# Minibinder substitutions against a Bradyrhizobium HTH cro/C1-type domain-containing protein

Target sequence: MSELRAATRQPTARTGIIEFDGARGIVSIPCTISDVSGTGARLKLDWSLSFPKEAALIFADGLRKPCRVAWQKRRLLGVAFADGVASLDEQALMMTEAEQALHRQHIGAQVRGAREARGYTELQIANFIGVSPDYVSRAENGEVSIPLHQLTHIADLLLVDLDSLVAGPPSIGLPTASEVELAAE

Starting binder: MSEEEEEEIDKLIFEFMSELQKRGASTKFINLANEIIVEALQGKESPETIRALMNKILRYFEKQQ

Predicted complex (target, then binder):
Amino acid sequence: MSELRAATRQPTARTGIIEFDGARGIVSIPCTISDVSGTGARLKLDWSLSFPKEAALIFADGLRKPCRVAWQKRRLLGVAFADGVASLDEQALMMTEAEQALHRQHIGAQVRGAREARGYTELQIANFIGVSPDYVSRAENGEVSIPLHQLTHIADLLLVDLDSLVAGPPSIGLPTASEVELAAE
Amino acid sequence: MSEEEEEEIDKLIFEFMSELQKRGASTKFINLANEIIVEALQGKESPETIRALMNKILRYFEKQQ
């Protein structure tokens, strides 16, 4: 049973389609979806084409996400979902189990950090959202998914933007200011 | 197509698209250029044909200025 969970670093290569409005209809280009978060995706293209700002990303299961091209570097393309943070149902369609686990861990860490910054205990959060302290602890450790309505309540309590809790790590989210400057050159 | 040809074509595409952006091509024009190049790639056109298409696109862009 040493299936090498350490080999979870192998690429999460999936096929997808990026679409944009062309002169005579929609142009559809195959791509590889290398990283996905609730806010966006990183794509690898077969060719270093230039893309318009507005596009749509189509996943292999048919899910269509309108998106905005955030940056491009050669064959790599970073897109942000134009309709906001993907729902948990959409995330389950877009992400592998490994990606979902990393995303849960990231959200949990953001919640813990925001909670500790306000000086709240796990019990106080649990009381506010109507759950057990054990559930809060497991959620902060990424062991369970936090439904969007609970995240909204937590964000309100902690006086933070919901997007700050769910945004993906920089490696799978939008580029840094440095990356944007490099792409603009 | 060989790996060498793929890399040559990719360099051409990257340089061409960068050139259009540097010349201030509009989003609409870049989309047209993308459409033409994608069609040629899907048709498995030769590097020579793709280069000729790029030159035609550049001349067309210059005439619209």

All structures and binding changes here were predicted by computation, and none was confirmed by measurement.

## T27→I + E35→R + V38→A

The starting binder was the first template, the best design so far. Its T27 touched target P52, and its V38 touched target I29 and L49. Binder E35 lay against target G22, A23 and V27, hydrogen-bonding to the A23 backbone.

The design was flagged as probably looser than the template. It had no reliable pose. Charge reversal at 35 or lost hydrophobic bulk at 38 may have contributed.

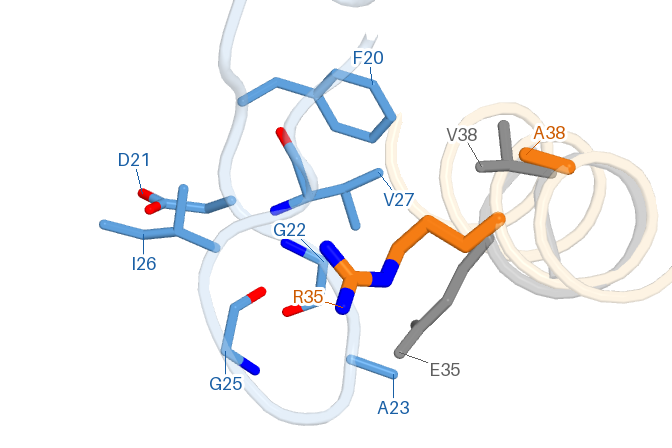
E35→R and V38→A overlaid on the template's pose near target G22, A23 and V27, with old side chains gray, new ones orange and target residues blue. The close-ups each come from a single predicted structure, whose polar contacts are dashed; only those that persist from model to model count as bonds in the text.

## D10→Y + Q21→N + E35→Y

Binder D10 touched target W47, hydrogen-bonded to S48 and formed salt bridges with R74 and R75. Binder Q21 hydrogen-bonded to target S50, and E35 held the target's G22–A23 loop.

The combination appeared detrimental to predicted binding. Its placement was uncertain. Tyrosine cannot replace aspartate's salt bridges, but the three effects were not separable.

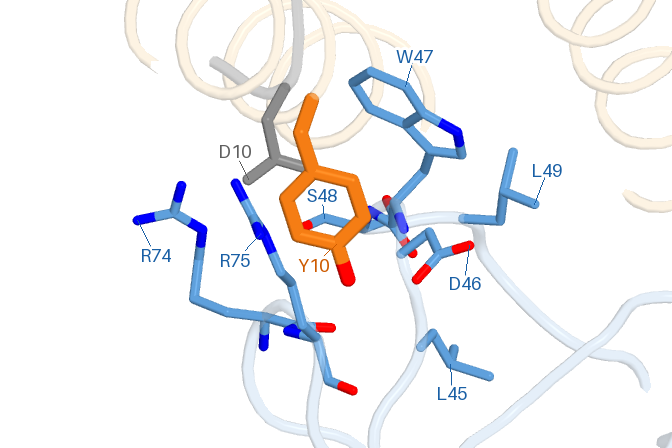
D10→Y overlaid on the template's pose near target W47, S48, R74 and R75.

## E35→Y

This substitution, now alone, replaced the binder glutamate that hydrogen-bonded to the target's A23 backbone.

The binder was predicted to underperform the template. No dependable pose emerged. A bulky ring probably suited this loop less well than a flexible carboxylate able to accept backbone hydrogen bonds.

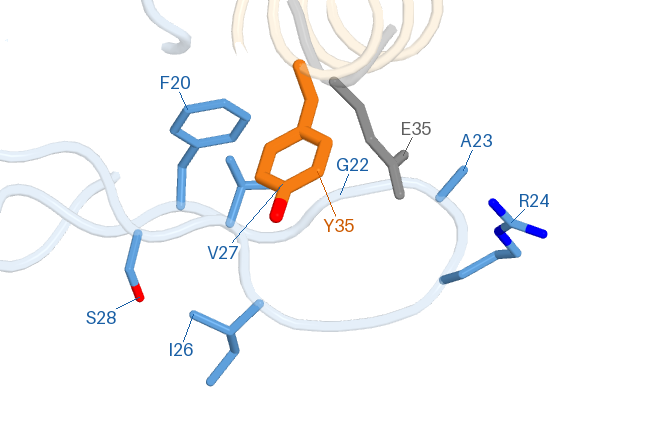
E35→Y overlaid on the template's pose near target G22, A23, R24 and V27.

## L32→R

Binder L32, on helix 2, only grazed target A23.

The prediction flagged arginine as probably loosening binding. The complex could not be modelled with confidence. A long, charged side chain may sit poorly beside nonpolar A23, particularly with the target's R24 next door.

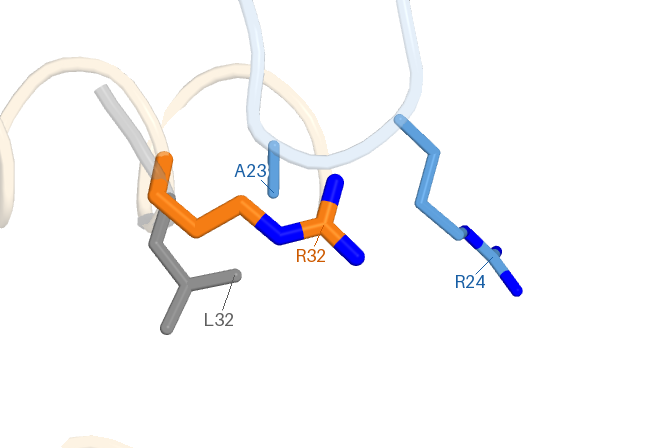
L32→R overlaid on the template's pose beside target A23 and R24.

## M17→N

Binder M17, on helix 1, rested against target L49 and S50.

Asparagine appeared highly beneficial to predicted binding, and this design became the template. N17 only brushed target S48 and S50, but neighboring contacts shifted. Binder N31 gained a hydrogen bond to target S50 as Q21 lost one, binder M1 reached target W47, and binder T27 left target P52. Binder E6 also neared the like-charged target D46. A smaller, neutral polar residue may have let the helices settle better against the serines.

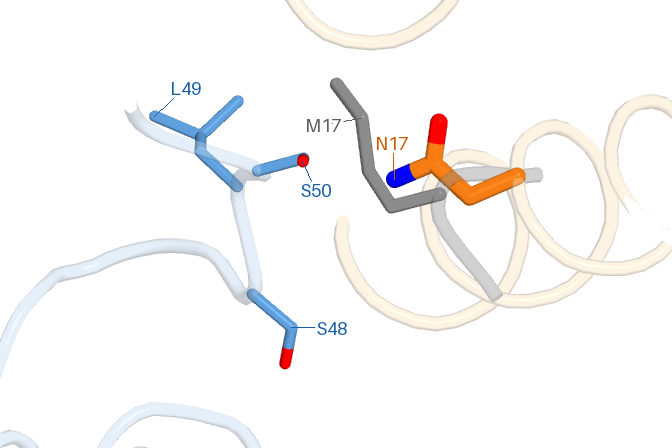
M17→N beside target S48, L49 and S50.

## N17→E + N31→V + L41→I

Binder N17 lay lightly on target S48 and S50. Binder N31 hydrogen-bonded to target S50 and touched F51 and P52, while binder L41 met target W47.

The binder was predicted to fall far short of the template. It found no convincing pose. Possible causes included a new charge at 17, a lost hydrogen bond at 31 and altered branching at 41.

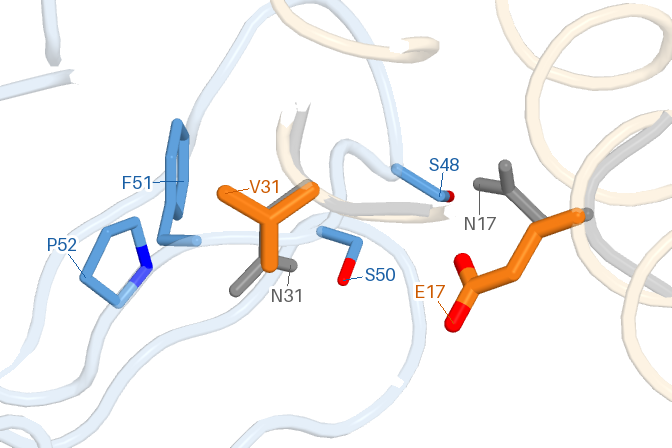
N31→V and N17→E overlaid on the template's pose near target S48, S50, F51 and P52.

## L41→W

Binder L41, on helix 2, made a hydrophobic contact with target W47.

Tryptophan was flagged as probably binding much more loosely. The model gave no trustworthy placement. The space beside W47 may fit leucine's shape closely, leaving little room for a large ring.

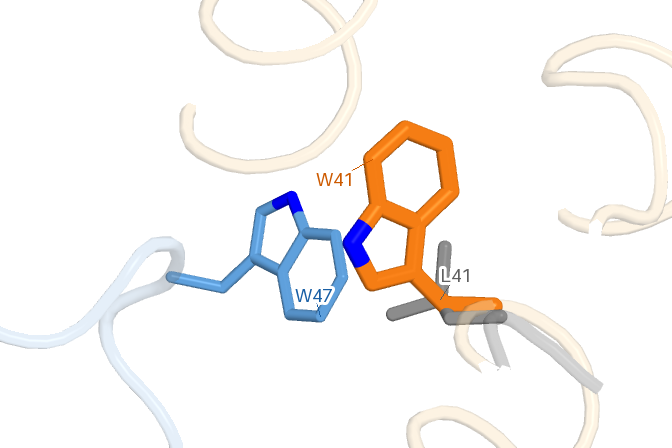
L41→W overlaid on the template's pose beside target W47.

## F14→Y + T27→R + V38→L

Binder F14 touched target R74, T27 had no lasting target contact, and V38 sat on target I29 and L49.

The set appeared beneficial to predicted binding and was carried forward as the template. Binder L38 spread across target I29, W47, L49 and F51, binder R27 hydrogen-bonded to target S50, and Y14 made no consistent contact. Binder E35 gained a salt bridge with target R24, while binder N31 lost its bond to target S50. Fuller hydrophobic packing and arginine's reach were both plausible reasons, though neither was tested alone.

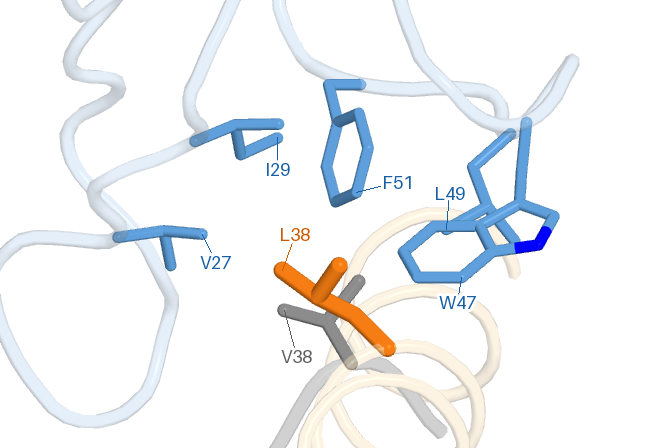
V38→L among target V27, I29, W47, L49 and F51.

## L58→M

Binder L58, on helix 3, had no sustained contact with the target.

The binder with methionine was predicted to outbind the template and replaced it. M58 also stayed clear of the target, but binder E7 gained a salt bridge with target R75, and binder D10 gained contacts with target W47 and S48. The effect was presumably indirect, perhaps through repacking between the binder's helices.

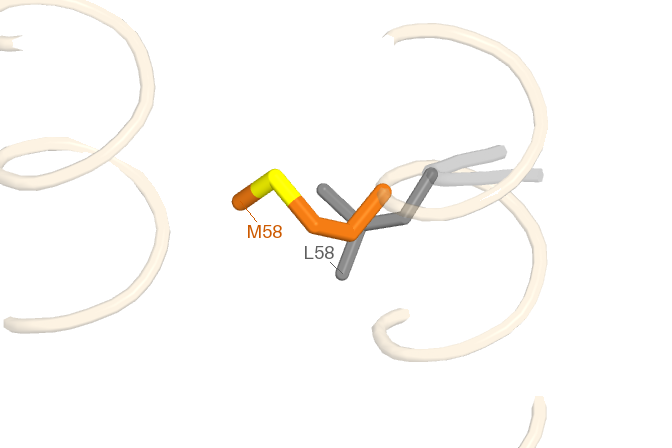
L58→M, with no target residue close enough to be drawn.

## E6→P

Binder E6, early in helix 1, leaned on target W47.

The design was flagged as probably far looser than the template. The P6 backbone hydrogen-bonded to target R75, but binder E7 lost its salt bridges with target R74 and R75, and binder D10 left target W47. Proline lacks the backbone hydrogen that a helix needs, so it may have distorted this acidic stretch.

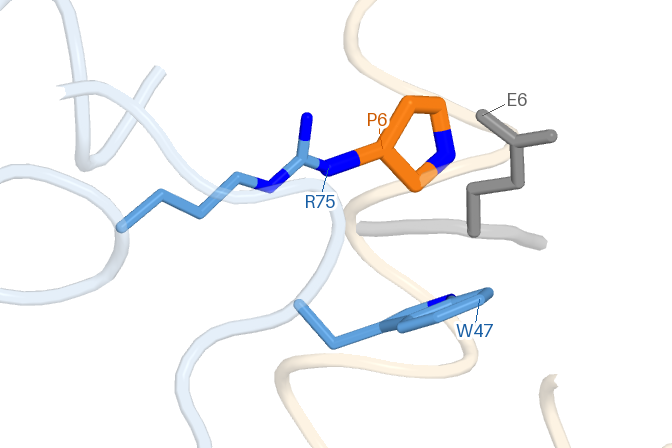
E6→P near target W47 and R75.

## E15→R

Binder E15, on helix 1, made no regular contact with the target.

Arginine appeared inconsequential for predicted binding, and the template was kept. R15 found no steady partner either, which probably explains why reversing the charge mattered so little.

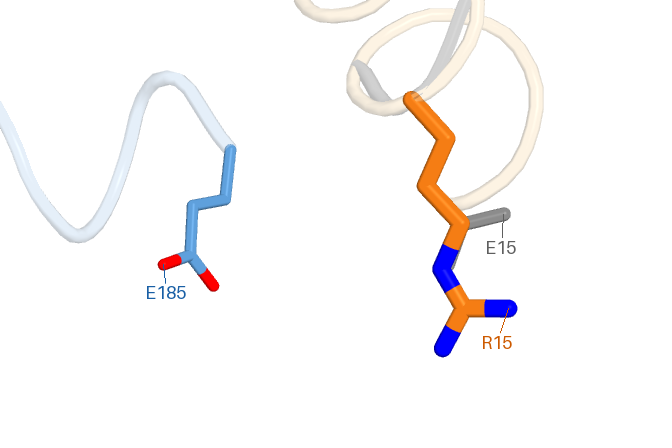
E15→R near target E185, with the old binder overlaid on the new pose.

## E6→P + E35→V + E48→R

Binder E6 touched target W47, and binder E48, on helix 3, had no stable target contact. Binder E35 lay on target G22, A23 and V27, hydrogen-bonded to the A23 and R24 backbone and paired with R24's charge.

The binder was predicted to underperform the template by a wide margin. Its pose was unresolved. Proline alone had caused a large predicted loss, so the other substitutions could not be judged.

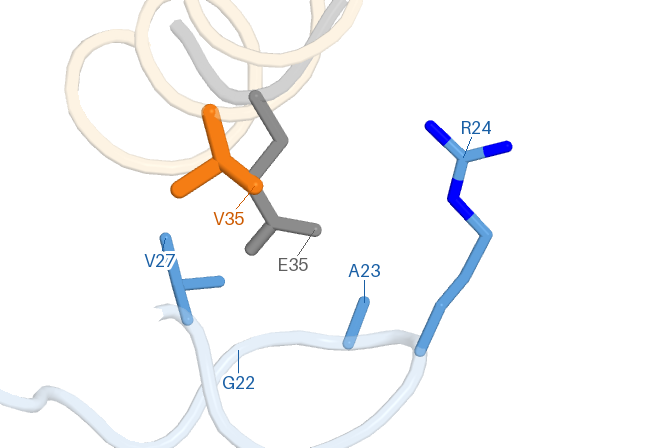
E35→V beside target G22, A23, R24 and V27.

## E6→P + E35→V + L38→F

In the template, binder E6 met target W47, E35 gripped the target's G22–R24 loop, and L38 covered target I29 and L49.

This trio was flagged as probably binding far more weakly. Binder F38 reached target V27, I29, W47 and L49, while V35 touched target F20 and V27 without glutamate's polar bonds. With P6, binder E7 again lost both salt bridges. The wider hydrophobic contact apparently did not offset these losses, though phenylalanine's own effect remained unknown.

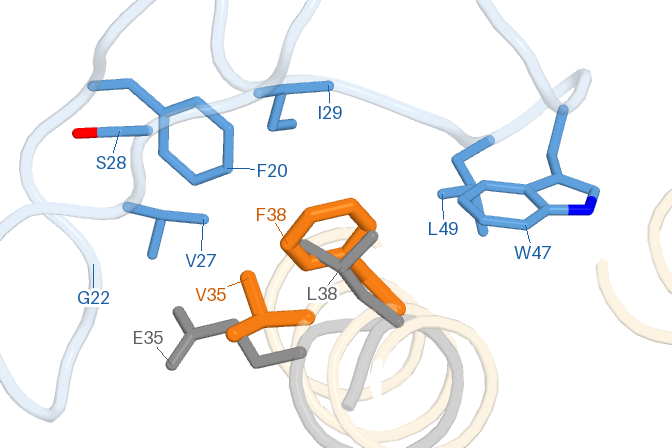
L38→F and E35→V near target F20, V27, I29, W47 and L49.

## R27→S + L32→E + I36→L

Binder R27 hydrogen-bonded to target S50, L32 lay against target A23 and R24, and I36 skimmed target R24.

The substitutions appeared detrimental to predicted binding. Binder S27 no longer held target S50, although binder N31 regained a bond to it. Binder E32 kept only target A23, and L36 still just skimmed target R24. Binder E35 lost its salt bridge and backbone hydrogen bond with target R24. A weaker hold on that loop may have contributed, but no substitution was isolated.

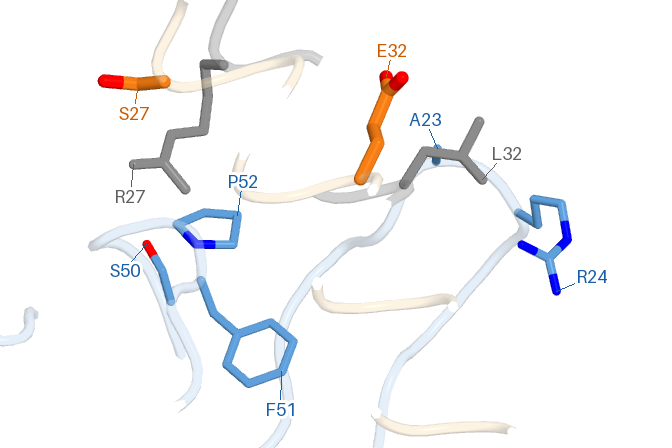
L32→E and R27→S near target A23, R24, S50 and P52.

## K44→G

Binder K44 sat in the loop after helix 2, without a persistent target contact.

The binder with glycine was predicted to trail the template badly. G44 made no steady contact either, and binder D10 lost its packing against target S48. The contacts did not explain so large a drop, though glycine may have made the loop too flexible.

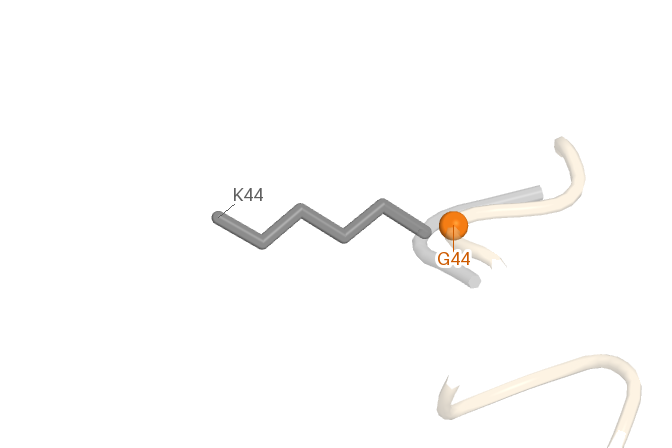
K44→G, with no target residue near enough to be shown.

## The overall best design and what the target wants

The best design carried F14→Y + M17→N + T27→R + V38→L + L58→M. It had a confidently modelled interface and was predicted to bind far better than the starting binder.

Final binder: MSEEEEEEIDKLIYEFNSELQKRGASRKFINLANEIILEALQGKESPETIRALMNKIMRYFEKQQ

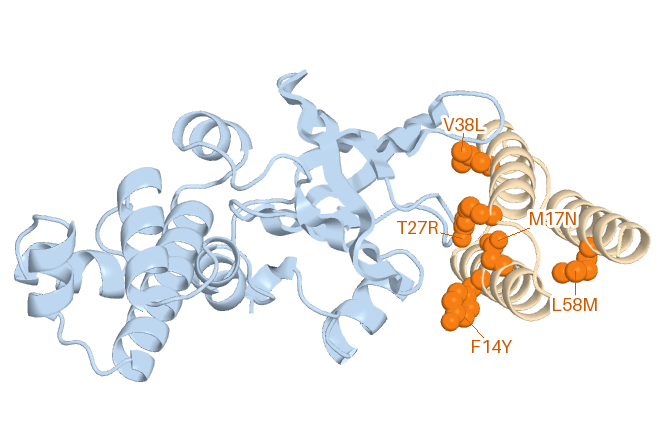
The whole final complex, with the target pale blue, the binder pale orange and side chains that differ from the start as orange spheres.

The predictions favored a hydrophobic center flanked by acids. In the final model, binder I9, I13, I37, L38 and L41 covered target I29, W47 and L49 with medium-sized aliphatic side chains. On one side, binder E7 and D10 paired with target R74 and R75, and D10 also hydrogen-bonded to target S48. On the other, binder E35 and E39 paired with target R24, with E35 also binding that loop's backbone and L32 lying against it.

Around target S50, the predictions favored polar binder residues: a small, neutral asparagine at 17, with R27 and N34 supplying hydrogen bonds. Away from the interface, they preferred methionine at binder position 58 and tolerated either charge at 15.

The single substitutions that the predictions disfavored were proline at binder position 6, arginine at 32, tyrosine at 35, tryptophan at 41 and glycine at 44.